# Design review: a minibinder for 18S rRNA aminocarboxypropyltransferase

The target is 18S rRNA aminocarboxypropyltransferase from Microsporidia incertae sedis.

Target sequence: MPLLYSFDMKQCFAKMCSAEKLVKQKIAKSLQPTRRFGGLVLSPKGTKTVSPPDRKYIDKYGLAVVDCSWNKVDQVDFTTLPVMRNRLLPYLVAANTVNYGRPCKLNCVEAFSAALYICGYKEDAEKILEPFPYGMEFLKINKELLESYSQCETAEDVIAVQNKYTSIGKNKE

Starting design, a 64-residue minibinder: QKKKLYYLLFKAQKAMEDRDPKKAKYYAKRFYKAAKGDDHFMLVAKMLYKMLKADKEYRKALNQ

Structure prediction before any mutation:
Amino acid sequence: MPLLYSFDMKQCFAKMCSAEKLVKQKIAKSLQPTRRFGGLVLSPKGTKTVSPPDRKYIDKYGLAVVDCSWNKVDQVDFTTLPVMRNRLLPYLVAANTVNYGRPCKLNCVEAFSAALYICGYKEDAEKILEPFPYGMEFLKINKELLESYSQCETAEDVIAVQNKYTSIGKNKE
Amino acid sequence: QKKKLYYLLFKAQKAMEDRDPKKAKYYAKRFYKAAKGDDHFMLVAKMLYKMLKADKEYRKALNQ
Repeated sequence: MPLLYSFDMKQCFAKMCSAEKLVKQKIAKSLQPTRRFGGLVLSPKGTKTVSPPDRKYIDKYGLAVVDCSWNKVDQVDFTTLPVMRNRLLPYLVAANTVNYGRPCKLNCVEAFSAALYICGYKEDAEKILEPFPYGMEFLKINKELLESYSQCETAEDVIAVQNKYTSIGKNKE
Repeated sequence: QKKKLYYLLFKAQKAMEDRDPKKAKYYAKRFYKAAKGDDHFMLVAKMLYKMLKADKEYRKALNQ
């Protein structure tokens, strides 16, 4: 299991926050938002998608999520934070009860699992979900997407895979 | 391959994000029909309908 971290923005619903559960279980560590971090950061400020080449940053420095409420993400001043390797996740179906029906709005443990899977940590991606009742369903409904993304060589390839599933009208026929 | 299922689900979710309940209902119905025969996608379809009902009920409550 790579080193896992959560940047605590102190805006999450405690009962529904999967990152706080992972920190309490000592699977992830909490970081202050001002902390420099050399690893990969799953963040709404990403301009690049996660792709398999990002494995080297996860191996060396670890993987982090930004733990904030989706309702309050626009209130976070990201310009005061250190420069990071921010990444978006590609299209995936959320299985958690909080973000159901919001596209590409995975909770923190789903985001960790997706990034781990795409970067080749497939056993760890399954293991991190074990404490969560929706965890195995997340992997089952996303199996084809995650496998396809994990076989890509670049972030651009990941976007091409995403586009095959999200924007092709001929697939309706 | 499940390309049609992922496409219809993406369009339904996009319509919900765009606050377009007519499009969301349209794509959710098509997704439900396409999910027949796949237990996992049928569960997703049922949950999608549940969320559409909750959103519609929320707007009705606010308009009272």

Every verdict on binding below was computed from a modelled interface, and the structures are models too; nothing here was measured.

## Round 1: positions 7 and 42

Once Tyr7 was changed to Ala and Met42 to Glu, the interaction with the target was predicted to be strengthened. Tyr7, on the binder's first helix, had rested against the target's Thr166 and Ile168. Ala7 kept both contacts and added a backbone-to-backbone hydrogen bond with the target's Tyr165. Position 42, on helix 3, had no steady target contact before or after.

The binder also shifted. Lys11 now met the target's Ile168 and Gln13 hydrogen-bonded to its Tyr91, while Tyr6 lost its contacts with the target's Tyr91 and Glu144. The smaller Ala may have let helix 1 settle differently, though the two changes were not separated. Both were carried forward.

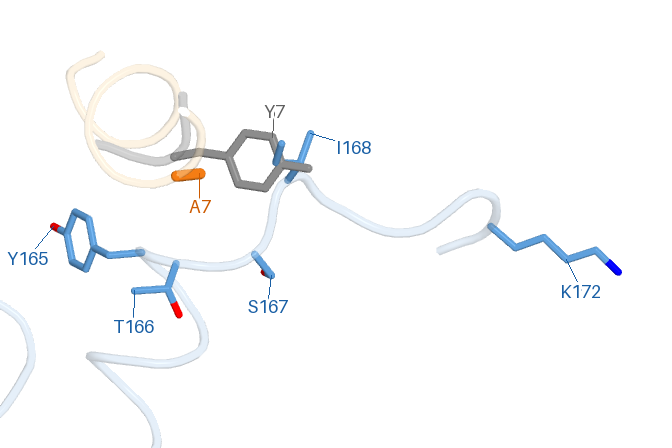
Tyr7 to Ala, with the old side chain in gray, the new one in orange and the target's Tyr165, Thr166, Ser167, Ile168 and Lys172 in blue. These views use one predicted model apiece and draw its polar contacts as dashes; a bond that most other predictions lack is treated as absent in the text.

## Round 2: positions 2, 41 and 48

Under Lys2 to Arg, Phe41 to Asn and Leu48 to Phe, binding to the target was predicted to be far worse. Lys2, in the loop before helix 1, had only grazed the target's Lys140 and Glu144. Phe41, on helix 3, had packed against the target's Ile141, and Leu48, further along that helix, had no steady contact.

The model gave no trustworthy placement for this variant, so its new contacts cannot be read. One plausible contributor is Asn41, a polar side chain replacing a greasy one beside Ile141, but the three changes came together. The working design stayed as it was.

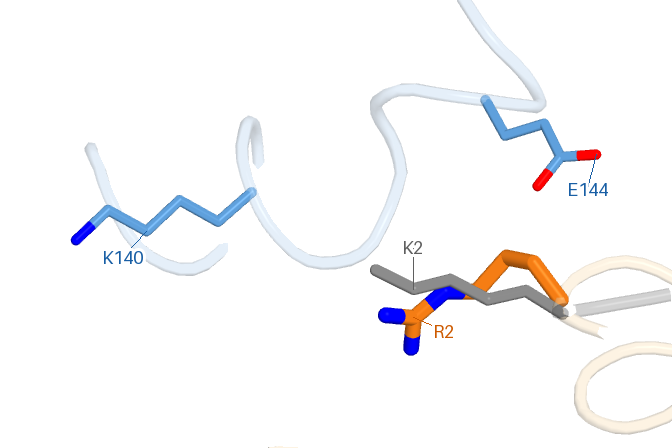
Lys2 to Arg, laid onto the earlier design's pose, with the target's Lys140 and Glu144.

## Round 3: position 47

Engagement of the target by the Met47 to Gln variant was predicted to intensify. This was a single change on helix 3, so the gain belongs to it. The contacts do not explain it, however: Met47 had sat at the fringe of the target's Thr97 and Pro103, and Gln47 lay at the fringe of Thr97 alone. Gln47 joined the working design.

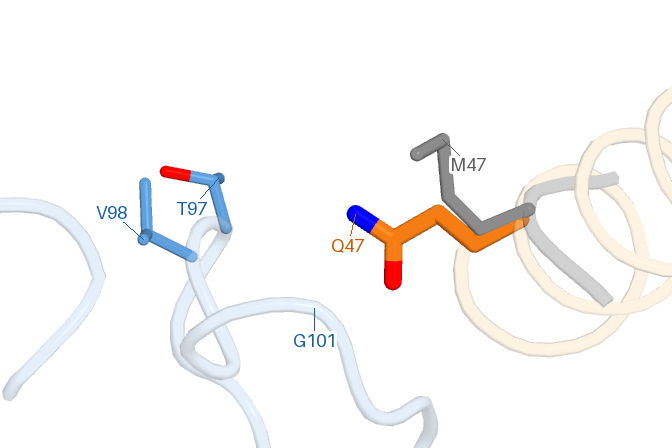
Met47 to Gln, with the target's Thr97, Val98 and Gly101.

## Round 4: position 40

The His40 to Val variant's predicted grip on the target was about the same as before. In the working design, His40, on helix 3, hydrogen-bonded to the target's Glu137 and packed against Glu137, Lys140 and Ile141. Val40 cannot make that side-chain hydrogen bond, but it kept its packing on Lys140 and Ile141. Nearby, the binder's Val44 lost its contact with the target's Val93.

The retained packing probably made up for what was lost, which suggests that the hydrogen bond was not essential. With no clear gain, His40 was kept.

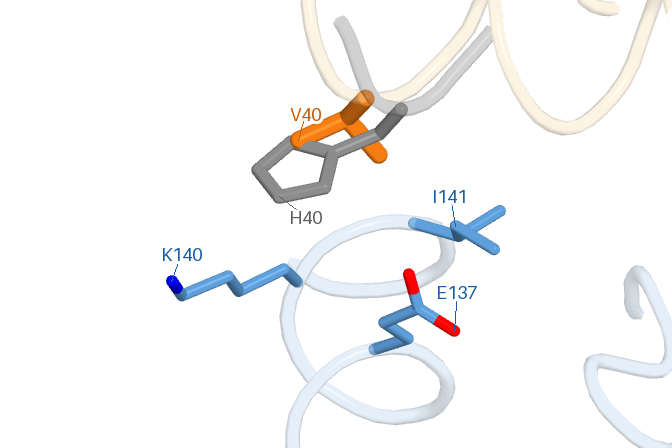
His40 to Val, with the target's Glu137, Lys140 and Ile141.

## Round 5: positions 2, 9, 13 and 44

Introducing Lys2 to Ile, Leu9 to Pro, Gln13 to Leu and Val44 to Asn was predicted to lower binding to the target by a large margin. On helix 1, Leu9 had packed against the target's Val93, while Gln13 had hydrogen-bonded to Tyr91 and touched Cys104. Val44, on helix 3, had covered the target's Val93 and Ile141. Lys2 had only skimmed Glu144.

No reliable placement came out of the model. Proline is a poor fit inside a helix, so Pro9 may have disturbed the segment that carries much of the interface. The other three changes could also have contributed. None was kept.

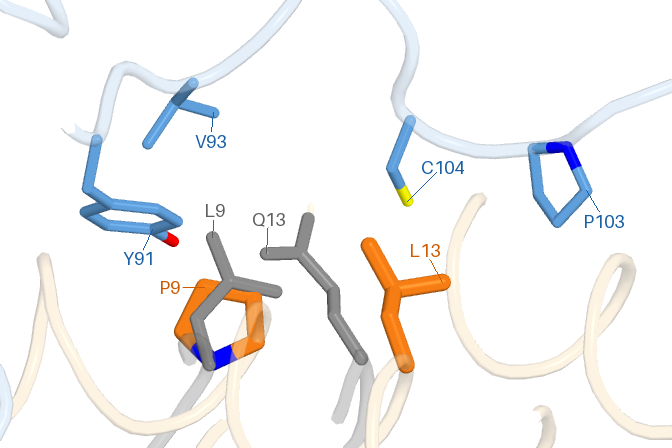
Gln13 to Leu and Leu9 to Pro, laid onto the earlier design's pose, with the target's Tyr91, Val93, Pro103 and Cys104.

## Round 6: positions 13 and 40

Change: Gln13 to Tyr with His40 to Thr. Predicted effect on the binder's hold on the target: much looser. Gln13 had hydrogen-bonded to the target's Tyr91 and packed on Cys104; His40 had made its hydrogen bond to Glu137 and packed on Glu137, Lys140 and Ile141.

Again the model could not settle on a placement. Losing the His40 hydrogen bond is not a sufficient explanation, since Val40 had lost it in round 4 at no predicted cost. The known contacts leave the size of this drop unexplained. The working design was unchanged.

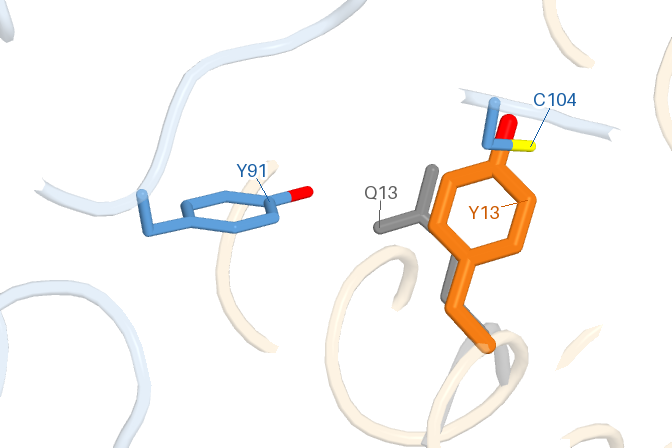
Gln13 to Tyr, laid onto the earlier design's pose, with the target's Tyr91 and Cys104.

## Round 7: positions 2, 3 and 40

Once Lys2 was changed to His, Lys3 to Ile and His40 to Thr, the interaction with the target was predicted to be about as strong as in the working design. His2 hydrogen-bonded to the target's Glu144 through both its backbone and its side chain. Ile3, at the start of helix 1, kept Lys3's packing against the target's Lys164 and Tyr165. Thr40 kept only the contact with Lys140.

Elsewhere, Tyr6 gained contact with the target's Glu144, and Asp39 gained a backbone hydrogen bond to Lys140. In exchange, Tyr27 let go of Ile168 and Val44 of Val93. The gains and losses may simply have balanced. The three changes were not carried forward.

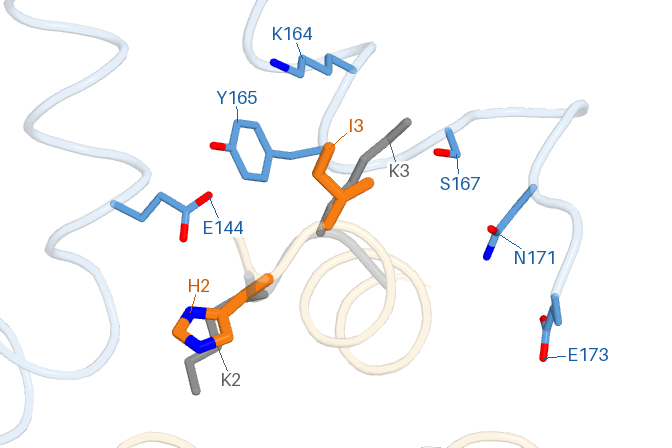
Lys3 to Ile and Lys2 to His, with the target's Glu144, Lys164, Tyr165, Ser167, Asn171 and Glu173.

## Round 8: positions 3 and 13

Under Lys3 to Ile and Gln13 to Tyr, binding to the target was predicted to be far worse. Lys3 had packed on the target's Lys164 and Tyr165, and Gln13 had held Tyr91 and Cys104. The variant had no dependable modelled placement.

Ile3 had been tolerated in round 7, in different company. Tyr13 was now common to two poor results, but it had never been tried alone, so this was a suspicion rather than a finding. Lys3 and Gln13 both stayed.

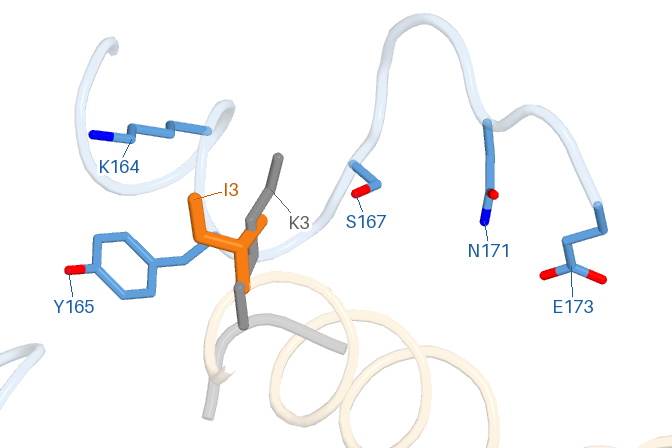
Lys3 to Ile, with the target's Lys164, Tyr165, Ser167, Asn171 and Glu173.

## Round 9: positions 3, 17, 27 and 41

Engagement of the target by the variant with Lys3 to Tyr, Glu17 to Met, Tyr27 to Arg and Phe41 to Glu was predicted to wane sharply. Lys3 had packed on the target's Lys164 and Tyr165. Glu17, near the end of helix 1, had come only marginally close to Lys105. Tyr27, on helix 2, had covered Ile168, and Phe41 had covered Ile141.

The model offered no firm placement. Two aromatic side chains facing isoleucines had become charged ones, a likely mismatch, though the blame cannot be divided among four changes. All were dropped.

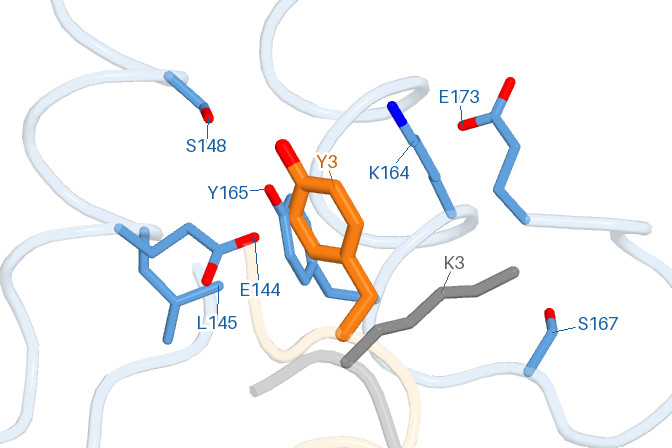
Lys3 to Tyr, laid onto the earlier design's pose, with the target's Glu144, Leu145, Ser148, Lys164, Tyr165, Ser167 and Glu173.

## Round 10: position 9

The Leu9 to Gln variant's grip on the target was predicted to be looser than before. Leu9, on helix 1, had packed against the target's Val93. Gln9 gave that up for a hydrogen bond to Tyr91.

The binder shifted as well. Lys2 gained a salt bridge with the target's Glu144, and Tyr6 gained a hydrogen bond and packing there. But Lys3 left Lys164 and Tyr165, and Tyr6 left Val93. The new polar contacts apparently did not repay the loss, probably because a polar amide is a weak substitute for leucine against valine. As a single change, this points directly at position 9. Leu9 was retained.

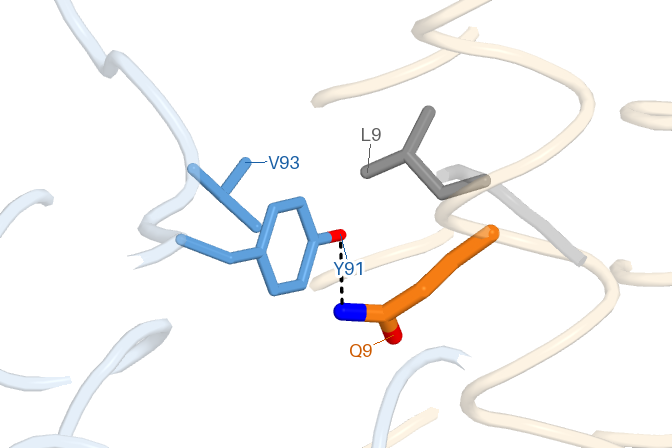
Leu9 to Gln, with the target's Tyr91 and Val93.

## Round 11: positions 2, 10, 41 and 51

Introducing Lys2 to Tyr, Phe10 to Glu, Phe41 to Tyr and Met51 to Tyr was predicted to lower binding to the target severely. Phe10, on helix 1, had packed against the target's Tyr91 and Thr166. On helix 3, Phe41 had met Ile141 and Met51 had met Pro103. Lys2 was a marginal neighbor of Glu144.

No placement could be trusted. Replacing Phe10's aromatic ring with a negative charge is a reasonable suspect, but not an isolated one. The working design carried on without these changes.

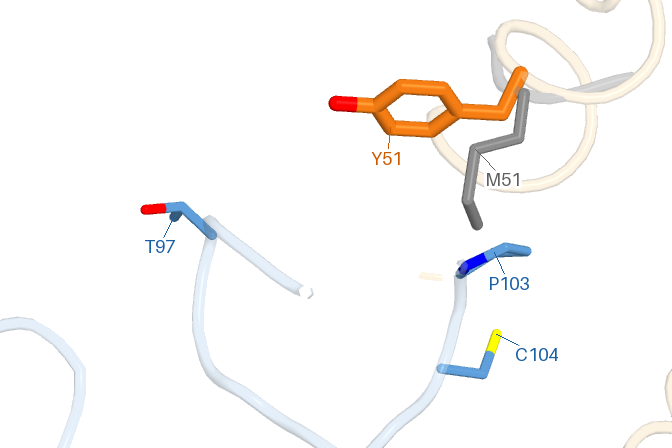
Met51 to Tyr, laid onto the earlier design's pose, with the target's Thr97, Pro103 and Cys104.

## Round 12: position 39

Change: Asp39 to Glu. Predicted effect on the binder's hold on the target: looser. Asp39 sits at the start of helix 3 and had no steady target contact; neither did Glu39. The charge was the same and the side chain only slightly longer, so the contacts offer no explanation. Asp39 was kept.

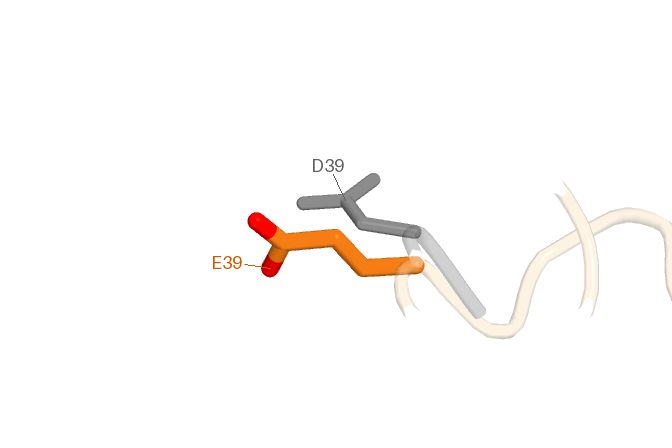
Asp39 to Glu, at a position with no target residue close enough to be drawn.

## Round 13: positions 1, 40 and 43

Once Gln1 was changed to Ser, His40 to Thr and Leu43 to Arg, the interaction with the target was predicted to be greatly strengthened. Ser1, in the leading loop, hydrogen-bonded to the target's Glu144, which Gln1 had barely reached. Thr40 gave up the hydrogen bond to Glu137 but still packed on Lys140 and Ile141. Leu43, on helix 3, had made no steady contact; Arg43 formed a salt bridge with Glu137, despite lying close to the like-charged Lys140.

Val44 lost Val93 and Met51 lost Pro103, so the gain came in spite of some lost packing. The pairing of opposite charges at Arg43 and Glu137 is a likely contributor, but the three changes were not tested apart. All three entered the working design.

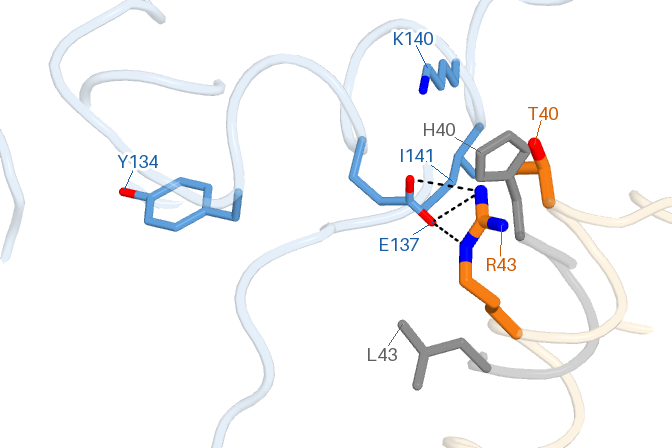
His40 to Thr and Leu43 to Arg, with the target's Tyr134, Glu137, Lys140 and Ile141.

## Round 14: positions 3, 13, 16 and 54

Under Lys3 to Gln, Gln13 to Tyr, Met16 to Tyr and Ala54 to Met, binding to the target was predicted to be better. Gln3's side chain hydrogen-bonded to the backbone of the target's Lys164 and Ser167, and it kept the packing on Lys164 and Tyr165. Tyr13 exchanged Gln13's hydrogen bond to Tyr91 for packing on Gly101, Arg102 and Pro103. Position 16, on helix 1, had no steady contact either way, and Met54, on helix 3, lost Ala54's contact with Tyr100.

With a shift in pose, Tyr6 regained its backbone hydrogen bond to Tyr91 and its packing there, though it lost Val93. Arg43 moved onto Tyr100 and away from Lys140. Removing Lys3's positive charge from beside the target's Lys164 may have helped. Tyr13, present in two earlier failures, was evidently acceptable in this setting. All four changes were carried forward.

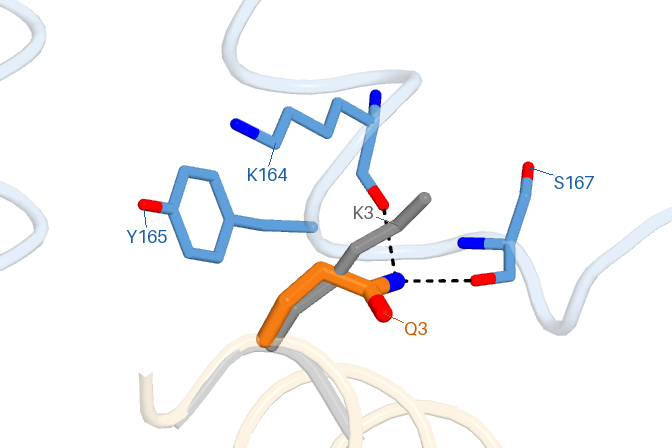
Lys3 to Gln, with the target's Lys164, Tyr165 and Ser167.

## Round 15: positions 6, 9, 11 and 13

Engagement of the target by the variant with Tyr6 to Phe, Leu9 to Gly, Lys11 to Arg and Tyr13 to Gln was predicted to wane drastically. All four positions lie on helix 1. Phe6 kept the backbone hydrogen bond to the target's Tyr91 and much of the packing, but lost the side-chain hydrogen bond to the backbone of Ile141. Gly9 lost Val93. Arg11 packed on Ile168, and Gln13 exchanged the Gly101 to Pro103 stretch for Cys104.

The pose shifted too: Arg43 and Val44 both left Tyr100, while Tyr16 reached Pro103. Glycine has no side chain to cover Val93, which fits the loss seen at position 9 in round 10, but the other changes may share the blame. None was adopted.

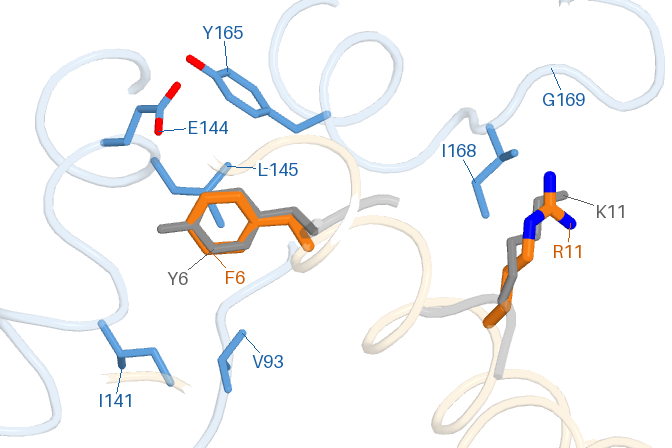
Tyr6 to Phe and Lys11 to Arg, with the target's Val93, Ile141, Glu144, Leu145, Tyr165, Ile168 and Gly169.

## Round 16: position 47

The Gln47 to Tyr variant's predicted grip on the target was neither clearly tighter nor clearly looser. In the working design, Gln47 packed against the target's Tyr100, and Tyr47 did the same. That shared contact probably accounts for the similar result. Gln47 remained.

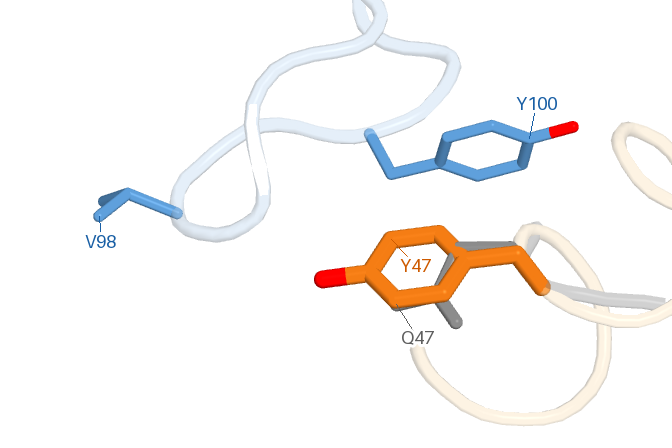
Gln47 to Tyr, with the target's Val98 and Tyr100.

## Round 17: positions 6, 7 and 43

Introducing Tyr6 to Arg, Ala7 to Glu and Arg43 to Ser was predicted to lower binding to the target heavily. Tyr6 had been a hub, touching the target's Tyr91, Glu144, Leu145 and Tyr165 and hydrogen-bonding to the backbones of Tyr91 and Ile141. Ala7 had paired backbone to backbone with Tyr165 and packed on Thr166. Arg43 had held its salt bridge with Glu137 and packed on Tyr100.

The model could not place this variant with confidence. Serine carries no charge to pair with Glu137, which may be part of the loss, but three contacting positions changed at once. All three reverted.

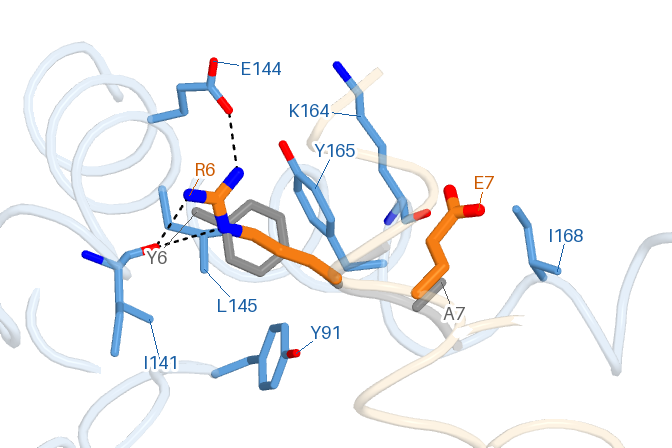
Tyr6 to Arg and Ala7 to Glu, with the target's Tyr91, Ile141, Glu144, Leu145, Lys164, Tyr165 and Ile168.

## Round 18: positions 10, 26 and 27

Change: Phe10 to His, Tyr26 to Ser and Tyr27 to Val. Predicted effect on the binder's hold on the target: looser. His10 still packed on the target's Tyr91 and Thr166. On helix 2, Ser26 lost Tyr26's contact with Glu173, and Val27 lost Tyr27's contact with Ile168.

Leu9 gained Pro103, but Tyr6 lost Glu144 and Arg43 again lay close to Lys140. The smaller side chains on helix 2 probably reached the target less well, though His10 cannot be cleared. The working design was left alone.

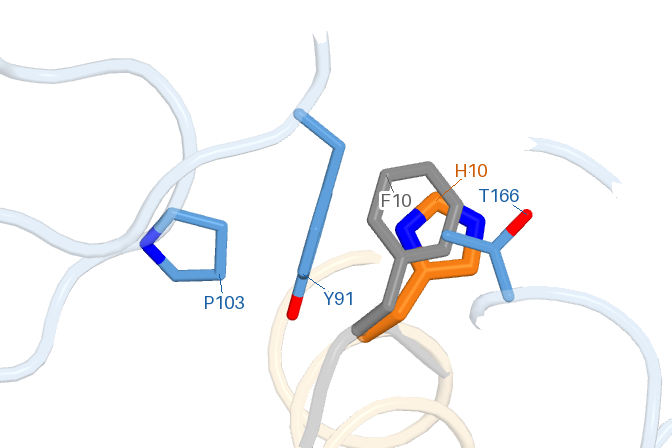
Phe10 to His, with the target's Tyr91, Pro103 and Thr166.

## The design that came out ahead

The best design overall was the one reached in round 14, predicted to bind far better than the start. It carries Gln1 to Ser, Lys3 to Gln, Tyr7 to Ala, Gln13 to Tyr, Met16 to Tyr, His40 to Thr, Met42 to Glu, Leu43 to Arg, Met47 to Gln and Ala54 to Met.

Final design: SKQKLYALLFKAYKAYEDRDPKKAKYYAKRFYKAAKGDDTFERVAKQLYKMLKMDKEYRKALNQ

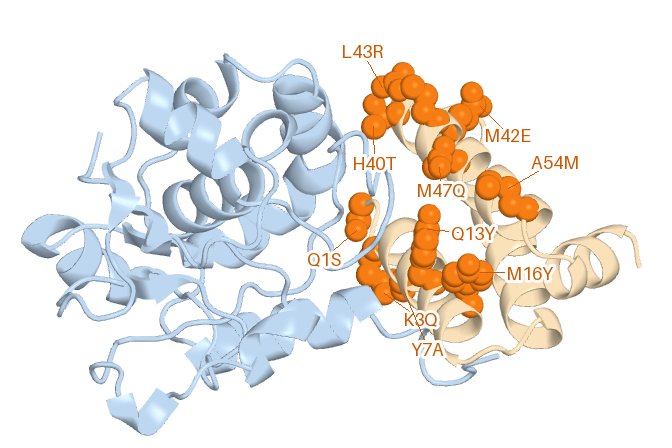
The whole final complex, with the target in pale blue, the binder in pale orange and the side chains that differ from the start as orange spheres.

## What this target wants from a binder

The predictions favor a helix 1 that is greasy and aromatic in the middle. Position 9 is the clearest case: leucine suits the target's Val93, and glutamine alone weakened the prediction. Proline and glycine there also appeared in poor combinations. Tyr6 and Phe10 look worth keeping, since every combination that altered either one fared worse, but neither was tested alone. Small Ala7 is favored where helix 1 runs beside Tyr165 and Thr166.

At position 3, an uncharged side chain that can hydrogen-bond, such as glutamine, suits the stretch from Lys164 to Ser167. Tyr13 can cover Gly101 to Pro103, but its record is mixed and seems to depend on its surroundings.

On helix 3, the predictions favor a positive charge at position 43 to meet Glu137, and a modest side chain at 40 that packs on Lys140 and Ile141. Position 47 accepts glutamine or tyrosine against Tyr100. Asp39 is best left alone, for reasons the contacts do not show.

Avoid charged side chains in place of the aromatic ones facing Ile141, Ile168 and Tyr91, and avoid proline within helix 1. Be wary of changing Phe41 or trimming Tyr26 and Tyr27; the evidence for each comes only from combined changes. Testing those positions one at a time would be the most informative next step.